# Mutating a nanobody against a DUF86 domain-containing protein

The target is a DUF86 domain-containing protein.

Target sequence: MSERDQKLFLEDILEAIERIEEYTDSMDYEDFLEDRKTVDAILKNLENIGEAVKNLSEDIKEDHQEVHWKKIAGMRDKLIHGYFGVNPQIVWETVQTRIPELKIHIKKILSEIN

Starting nanobody, numbered sequentially along the chain: QVQLQESGGGLVQPGGSLRLSCAASGLIDSSNIMSWYRQAPGKERELVATTIHASSYTQYADSVKGRFTISRDNAKNTVSLQMNSLKPEDTAVYYCNLAVIDWLGVDEYWGQGTQVTVSS

Backbone model:
Amino acid sequence: MSERDQKLFLEDILEAIERIEEYTDSMDYEDFLEDRKTVDAILKNLENIGEAVKNLSEDIKEDHQEVHWKKIAGMRDKLIHGYFGVNPQIVWETVQTRIPELKIHIKKILSEIN
Amino acid sequence: QVQLQESGGGLVQPGGSLRLSCAASGLIDSSNIMSWYRQAPGKERELVATTIHASSYTQYADSVKGRFTISRDNAKNTVSLQMNSLKPEDTAVYYCNLAVIDWLGVDEYWGQGTQVTVSS
Repeated sequence: MSERDQKLFLEDILEAIERIEEYTDSMDYEDFLEDRKTVDAILKNLENIGEAVKNLSEDIKEDHQEVHWKKIAGMRDKLIHGYFGVNPQIVWETVQTRIPELKIHIKKILSEIN
Repeated sequence: QVQLQESGGGLVQPGGSLRLSCAASGLIDSSNIMSWYRQAPGKERELVATTIHASSYTQYADSVKGRFTISRDNAKNTVSLQMNSLKPEDTAVYYCNLAVIDWLGVDEYWGQGTQVTVSS
């Protein structure tokens, strides 16, 4: 796969991250637990992140092992098999802890490509 | 590897208080949910209280609201349950639960349980 294709996958990840951040902006945890529509929108963007990660080259993944690439890919596989009713507490933890970390790393990888 | 160490159970009179404590050793990842469950004889295990790493928000079973307080010390990876105004119906084995979260993946750990008996 070309370096240009890898850049597009990384940009897709970043766009999905930014959508998740937008959806949860100004929302507290209690509001989140009761907002099934927002939870579902976040789950779709997490699936999109996982799909883009599955398309990234192994060279990129080996160079940035601080990212839990296999966990992200495994998450996508669970979501496409219809894991409905995911506990919103688990989604919140993922959004609050993993999304900011991934954003930093994706931006770093993008800067290294160009 | 993660291990949970519970303490603080015992026998207490109605109206009394107990404080349960659970320490998670070997916990490297900060993303987690810590909860207390209980199981009375002949009943299903039920959630009592829960807290998460990423929020100060806590959740309680209706039957314990106003009497029980869950708190966590993230530096010590410890969760506590302050149980006040105890009633005979609070008699149960109380279990500490830890759910470690990694990209929606959940690794769940249980303590061995500690008996709480409220009896006059």

All structures and outcomes here are computed predictions, untested by experiment.

## 1. Candidate W103E

Mutating W103 in the nanobody's CDR3 to glutamate sharply reduces predicted binding. The tryptophan lies against target K71, I72, M75, T94, R98, I99 and L102, whereas the mutant cannot be placed reliably. This site, lined largely with nonpolar groups, probably cannot compensate for burying a charge, despite its lysine and arginine.

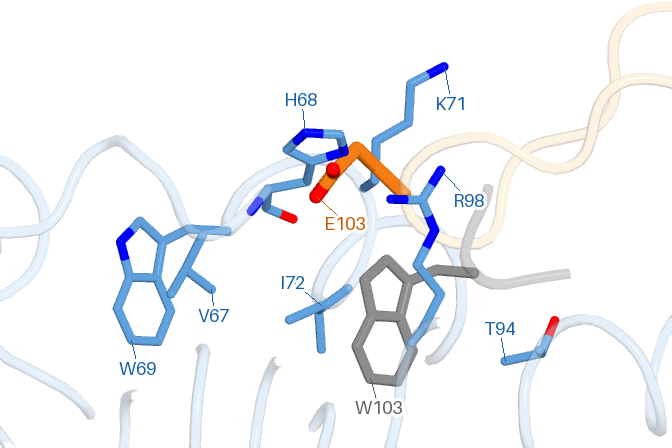
W103E overlaid on the baseline pose near target H68, K71, I72, T94 and R98, with the old side chain gray, the new one orange and the target blue. These views use one predicted model apiece and draw its polar contacts as dashes; the text counts only contacts that most of the models share.

## 2. Candidate A54S

Predicted binding is improved by A54S in CDR2. Alanine touches target Q96 and makes a backbone hydrogen bond to E93. Serine keeps these and adds a hydrogen bond to E93 and a backbone bond to W92. Its hydroxyl seems to supply polar bonding with little extra bulk. This candidate becomes the baseline.

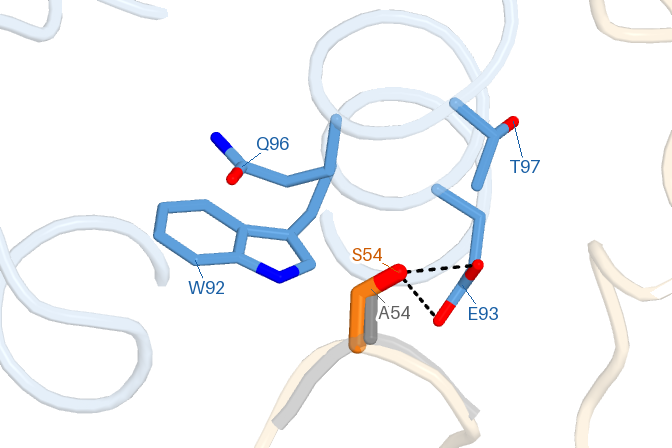
A54S with target W92, E93, Q96 and T97.

## 3. Candidate I101V

I101V in CDR3 leaves predicted binding essentially unchanged. Both side chains rest against target I90 and E93, and valine also shows a backbone hydrogen bond to R98. Isoleucine's extra carbon appears dispensable, but with no gain the baseline stands.

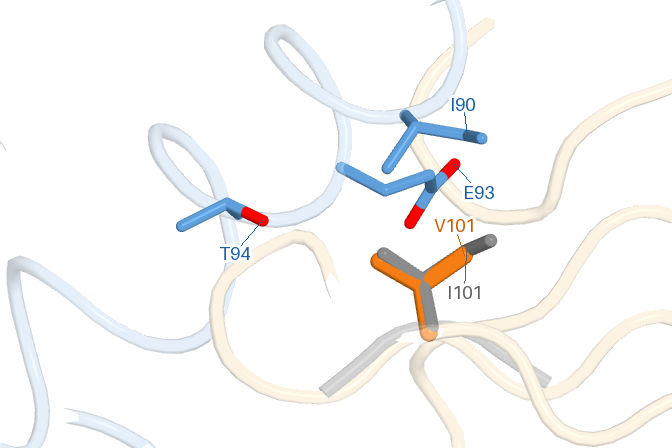
I101V with target I90, E93 and T94.

## 4. Candidate S31G

With S31G in CDR1, the nanobody ranks about level with the baseline, which is retained. Serine hydrogen-bonds to target E93 and T97, while glycine makes no persistent contact. Binder H53 also loses its backbone bond to E93, but binder N32 now touches and hydrogen-bonds to that glutamate, perhaps offsetting the losses.

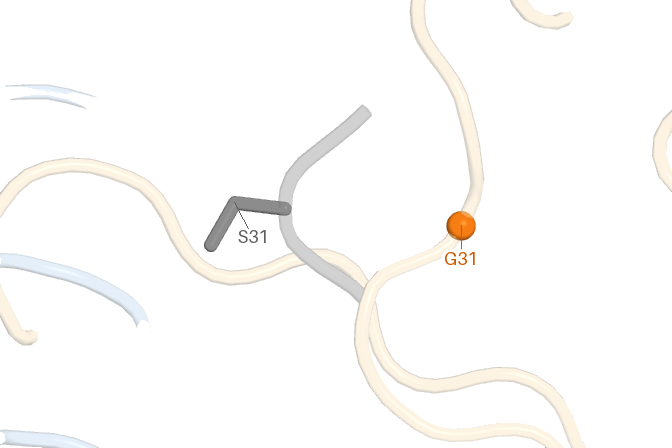
S31G, with the old binder overlaid on the new pose and no target residue close enough to draw.

## 5. Candidate I101R

The I101R candidate ranks far worse. Isoleucine's contacts with target I90 and E93 give way to a complex that cannot be modelled with confidence. Arginine might in principle pair with E93, but the tolerance of valine suggests that this position suits a compact nonpolar group.

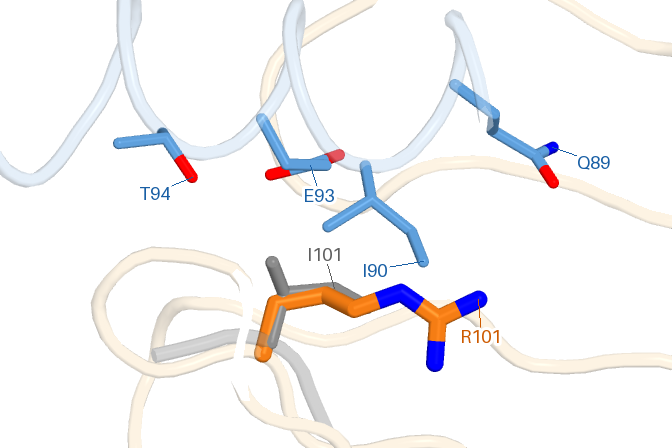
I101R with target Q89, I90, E93 and T94.

## 6. Candidate H53D

H53D in CDR2 reduces predicted binding. Histidine makes a backbone hydrogen bond to target E93, which aspartate only grazes. Nearby, binder S54 exchanges its backbone bond to target W92 for a side-chain one, and binder S55 leaves target Y29. Repulsion between the aspartate and E93 may displace the loop.

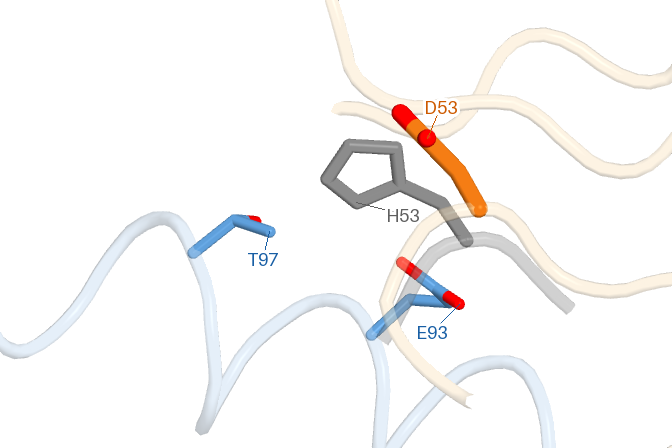
H53D with target E93 and T97.

## 7. Candidate T50Y

Predicted binding is about the same after T50Y in CDR2. Threonine hardly reaches target Q89, whereas tyrosine lies against it and hydrogen-bonds to both Q89 and Y29. The contacts do not explain why these additions bring no benefit, and the mutation is not kept.

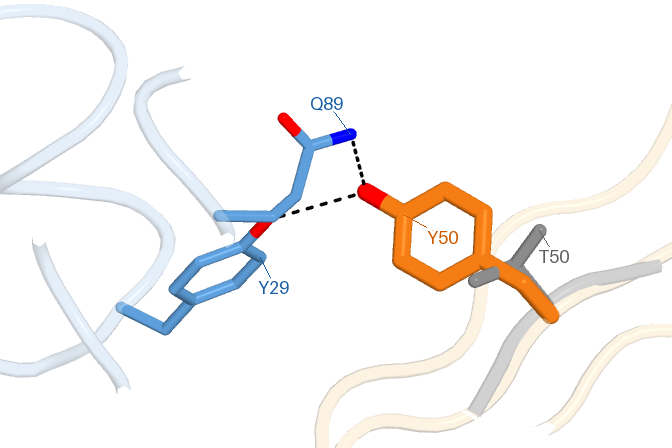
T50Y with target Y29 and Q89.

## 8. Candidate S31L

S31L greatly reduces predicted binding. Leucine touches target E93, T97 and R98 but cannot reproduce serine's hydrogen bonds, and binder S54 loses its backbone bond to target W92. Since glycine also lacks the hydroxyl and is tolerated, the likelier cause is nonpolar bulk crowding a polar surface.

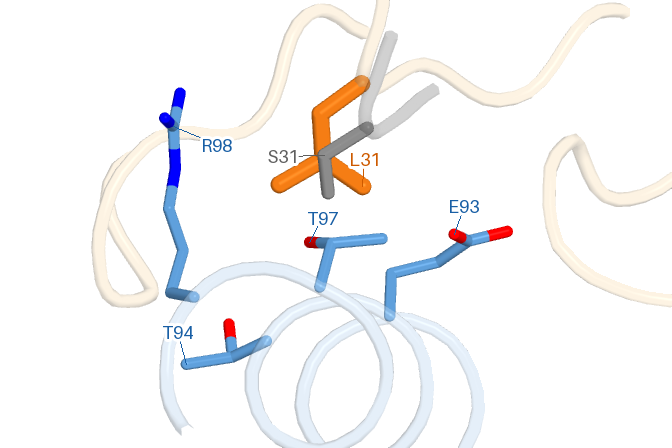
S31L with target E93, T94, T97 and R98.

## 9. Candidate S54Y

The nanobody ranks worse with S54Y. Tyrosine preserves the backbone bonds to target W92 and E93 and spreads across E93, Q96 and T97, but serine's side-chain bond to E93 disappears. The broader contact seems a poor substitute for a small hydroxyl held close to the backbone.

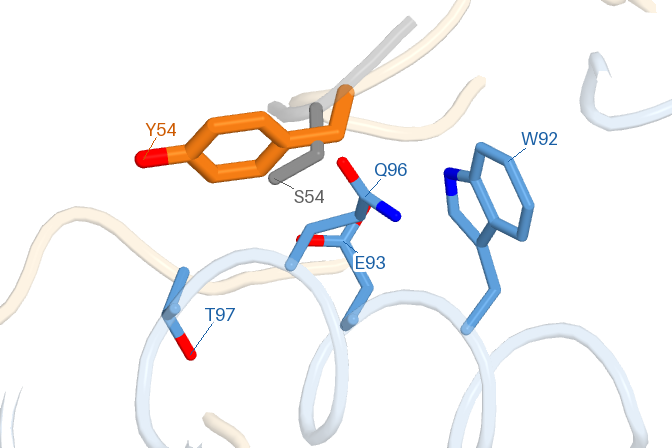
S54Y with target W92, E93, Q96 and T97.

## 10. Candidate S54R

Predicted binding is also reduced by S54R. Arginine gives up serine's bonds to target W92 and E93 and touches only T97, forming no salt bridge. Binder H53 loses its backbone bond to E93 and binder S55 its contact with target Y29, although binder L104 gains a backbone bond to target Y83. As with tyrosine, the side chain is probably too large.

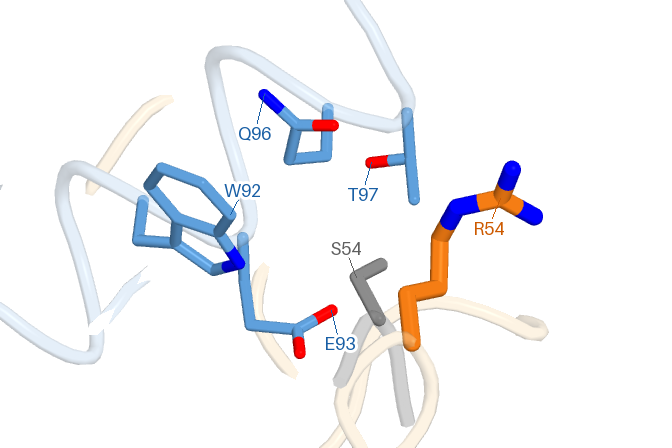
S54R with target W92, E93, Q96 and T97.

## 11. Candidate Y57R

Y57R in CDR2 ranks far below the baseline. Tyrosine lies against target Y29 and E30; arginine still touches Y29 and forms a salt bridge with E30. However, binder H53 and S54 lose their backbone bonds to target E93 and W92, respectively, and binder S55 leaves Y29. The aromatic ring may seat the whole loop in a way that a flexible charged chain cannot.

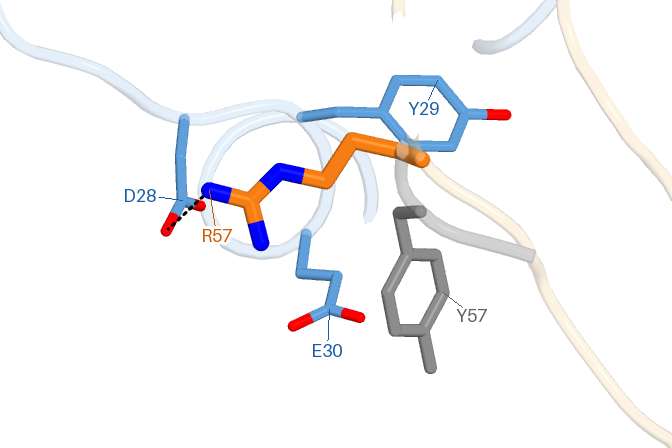
Y57R with target D28, Y29 and E30.

## 12. Candidate I33L

A reduction in predicted binding follows I33L in CDR1. Both isomers touch target Q89, so the direct contact does not explain the result. Binder S54 loses its backbone bond to target W92, hinting that isoleucine's branching helps position the neighbouring CDR2.

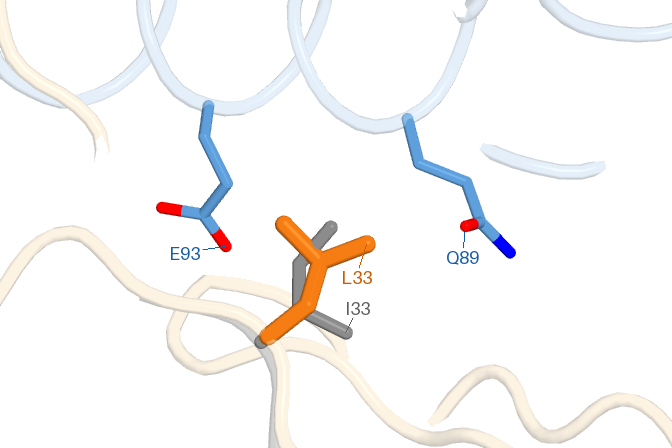
I33L with target Q89 and E93.

## 13. Candidate S31D

S31D ranks worse than the baseline. Aspartate keeps the hydrogen bond to target T97 and gains a salt bridge with R98, but it puts a negative charge beside E93, formerly serine's bonding partner. Binder S54 again loses its backbone bond to target W92. Repulsion plausibly outweighs the new ion pair.

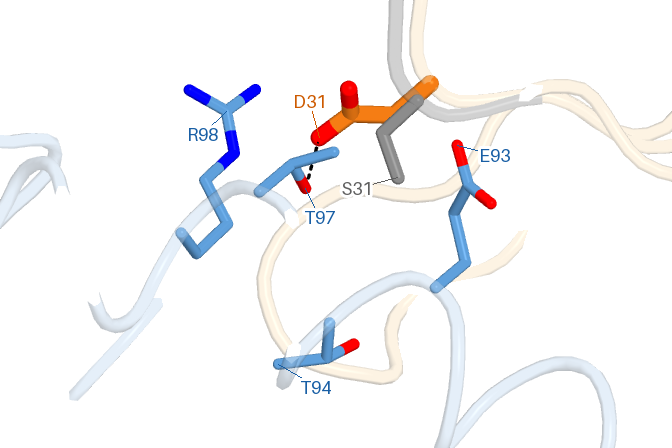
S31D with target E93, T94, T97 and R98.

## 14. Candidate W103D

Predicted binding falls steeply with W103D. No dependable binding arrangement emerges to replace tryptophan's contacts with target I72, M75, L102 and their neighbours. Like glutamate, aspartate presumably leaves the site underfilled while bringing charge to a nonpolar surface.

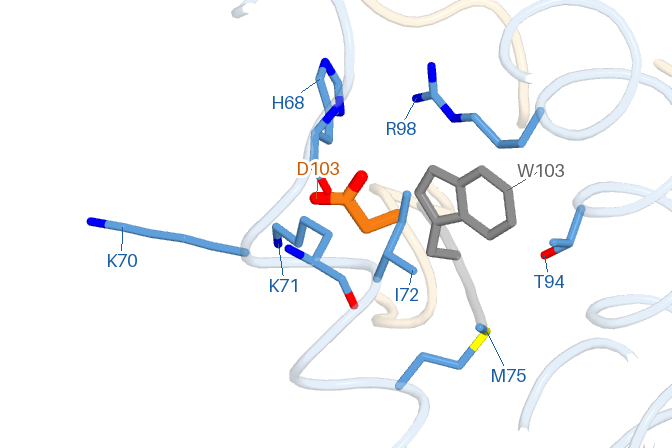
W103D overlaid on the baseline pose near target K71, I72, M75, T94 and R98.

## 15. Candidate L104K

With L104K in CDR3, the candidate ranks far worse. Leucine nestles among target L46, M75, L79, I90, V91 and T94, with a backbone hydrogen bond to T94. The lysine variant's placement is uncertain, probably because this hydrophobic pocket offers no partner for its charge.

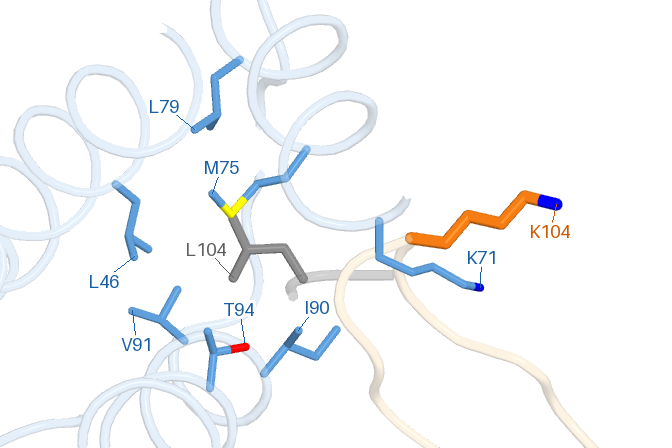
L104K overlaid on the baseline pose near target L46, M75, L79, I90, V91 and T94.

## 16. Candidate V106I

V106I in CDR3 makes no appreciable difference to predicted binding. Either side chain touches only target I90, so the added carbon apparently finds nothing further to cover. The baseline keeps valine.

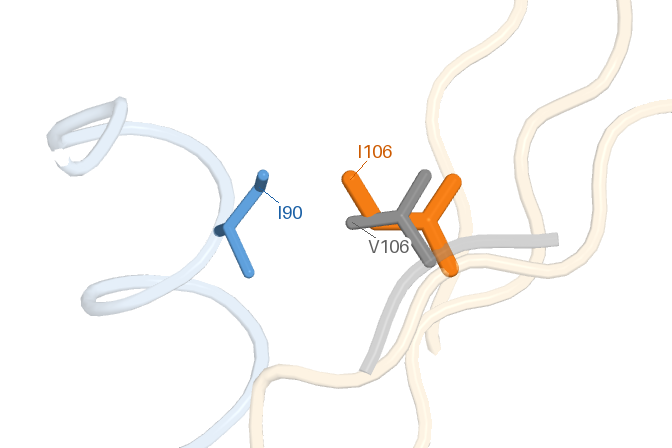
V106I with target I90.

## 17. Candidate L104Y

Predicted binding is reduced by L104Y. Tyrosine touches target K78 and L79, losing the rest of leucine's pocket contacts and the backbone bond to T94. A new salt bridge from binder D102 to target K71 does not make up the difference. The pocket seems to require a compact shape as well as nonpolar chemistry.

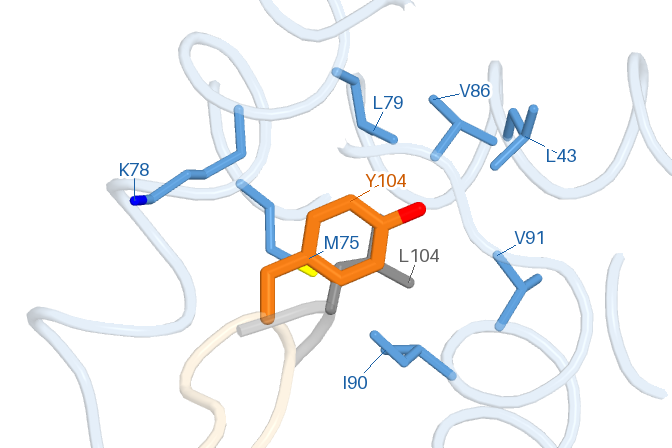
L104Y with target M75, K78, L79, I90 and V91.

## 18. Candidate I52H

I52H in CDR2 yields a candidate that ranks worse. Isoleucine fits against target Y29, Q89 and W92. Histidine hydrogen-bonds to Y29 and E93 and still touches Q89, but it leaves W92, and binder H53 and S54 lose their backbone bonds to E93 and W92, respectively. The polar ring may disturb a fit that the aliphatic chain supports.

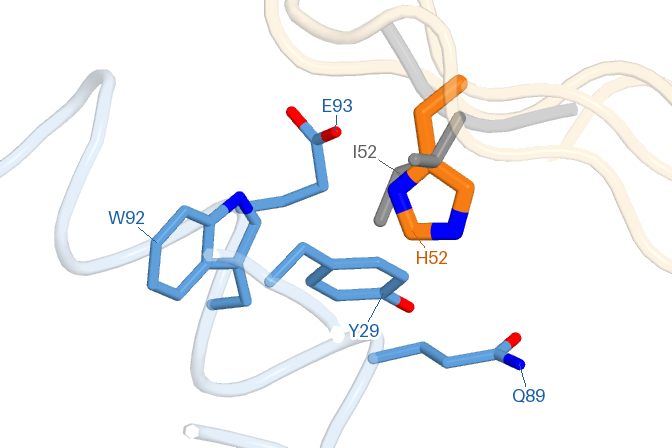
I52H with target Y29, Q89, W92 and E93.

## 19. Candidate W103F

With W103F, predicted binding is improved. Phenylalanine retains tryptophan's contacts with target K71, I72, M75, R98 and L102, gives up T94 and I99, and gains H68. Unlike the acidic replacements, it preserves an aromatic surface. The smaller ring may settle more comfortably, though the contacts alone do not establish why. This candidate becomes the baseline.

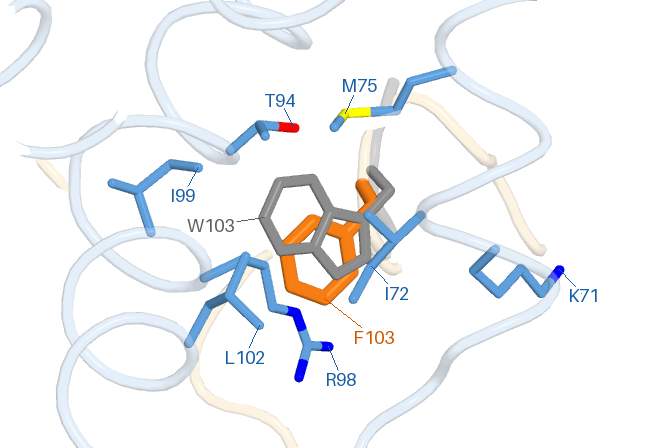
W103F with target K71, I72, M75, T94, R98, I99 and L102.

## The resulting design and the target's preferences

The best design is A54S/W103F, which ranks far better than the starting nanobody and has a confidently predicted interface.

Final sequence: QVQLQESGGGLVQPGGSLRLSCAASGLIDSSNIMSWYRQAPGKERELVATTIHSSSYTQYADSVKGRFTISRDNAKNTVSLQMNSLKPEDTAVYYCNLAVIDFLGVDEYWGQGTQVTVSS

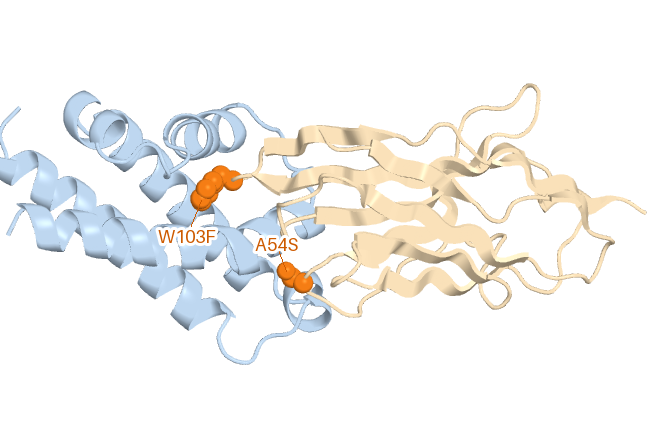
The whole final complex, with the target pale blue, the binder pale orange and the A54S/W103F side chains as orange spheres.

The predictions favor a hydrophobic CDR3 anchor. Binder position 103 needs an aromatic ring against target I72, M75 and L102, with phenylalanine preferred to tryptophan. Leucine at 104 suits the pocket around target L46, L79 and V91, while either isoleucine or valine serves at 101 and 106, beside target I90. Binder D29 and D102 form salt bridges with target R98, and binder Q59 hydrogen-bonds to target Q89, although these residues were not varied.

In CDR2, the predictions favor serine at 54 for hydrogen bonding to target W92 and E93, supported by binder I52, H53 and Y57. In CDR1, they favor isoleucine at 33 and a small, uncharged residue at 31.

The changes to avoid, on this computed evidence, are the charged substitutions tried at binder positions 101, 103 and 104, bulky residues at 31, 54 and 104, and acidic side chains near target E93. A new salt bridge or hydrogen bond is no assurance of better predicted binding, particularly when it comes at the expense of CDR2's backbone bonds to the target.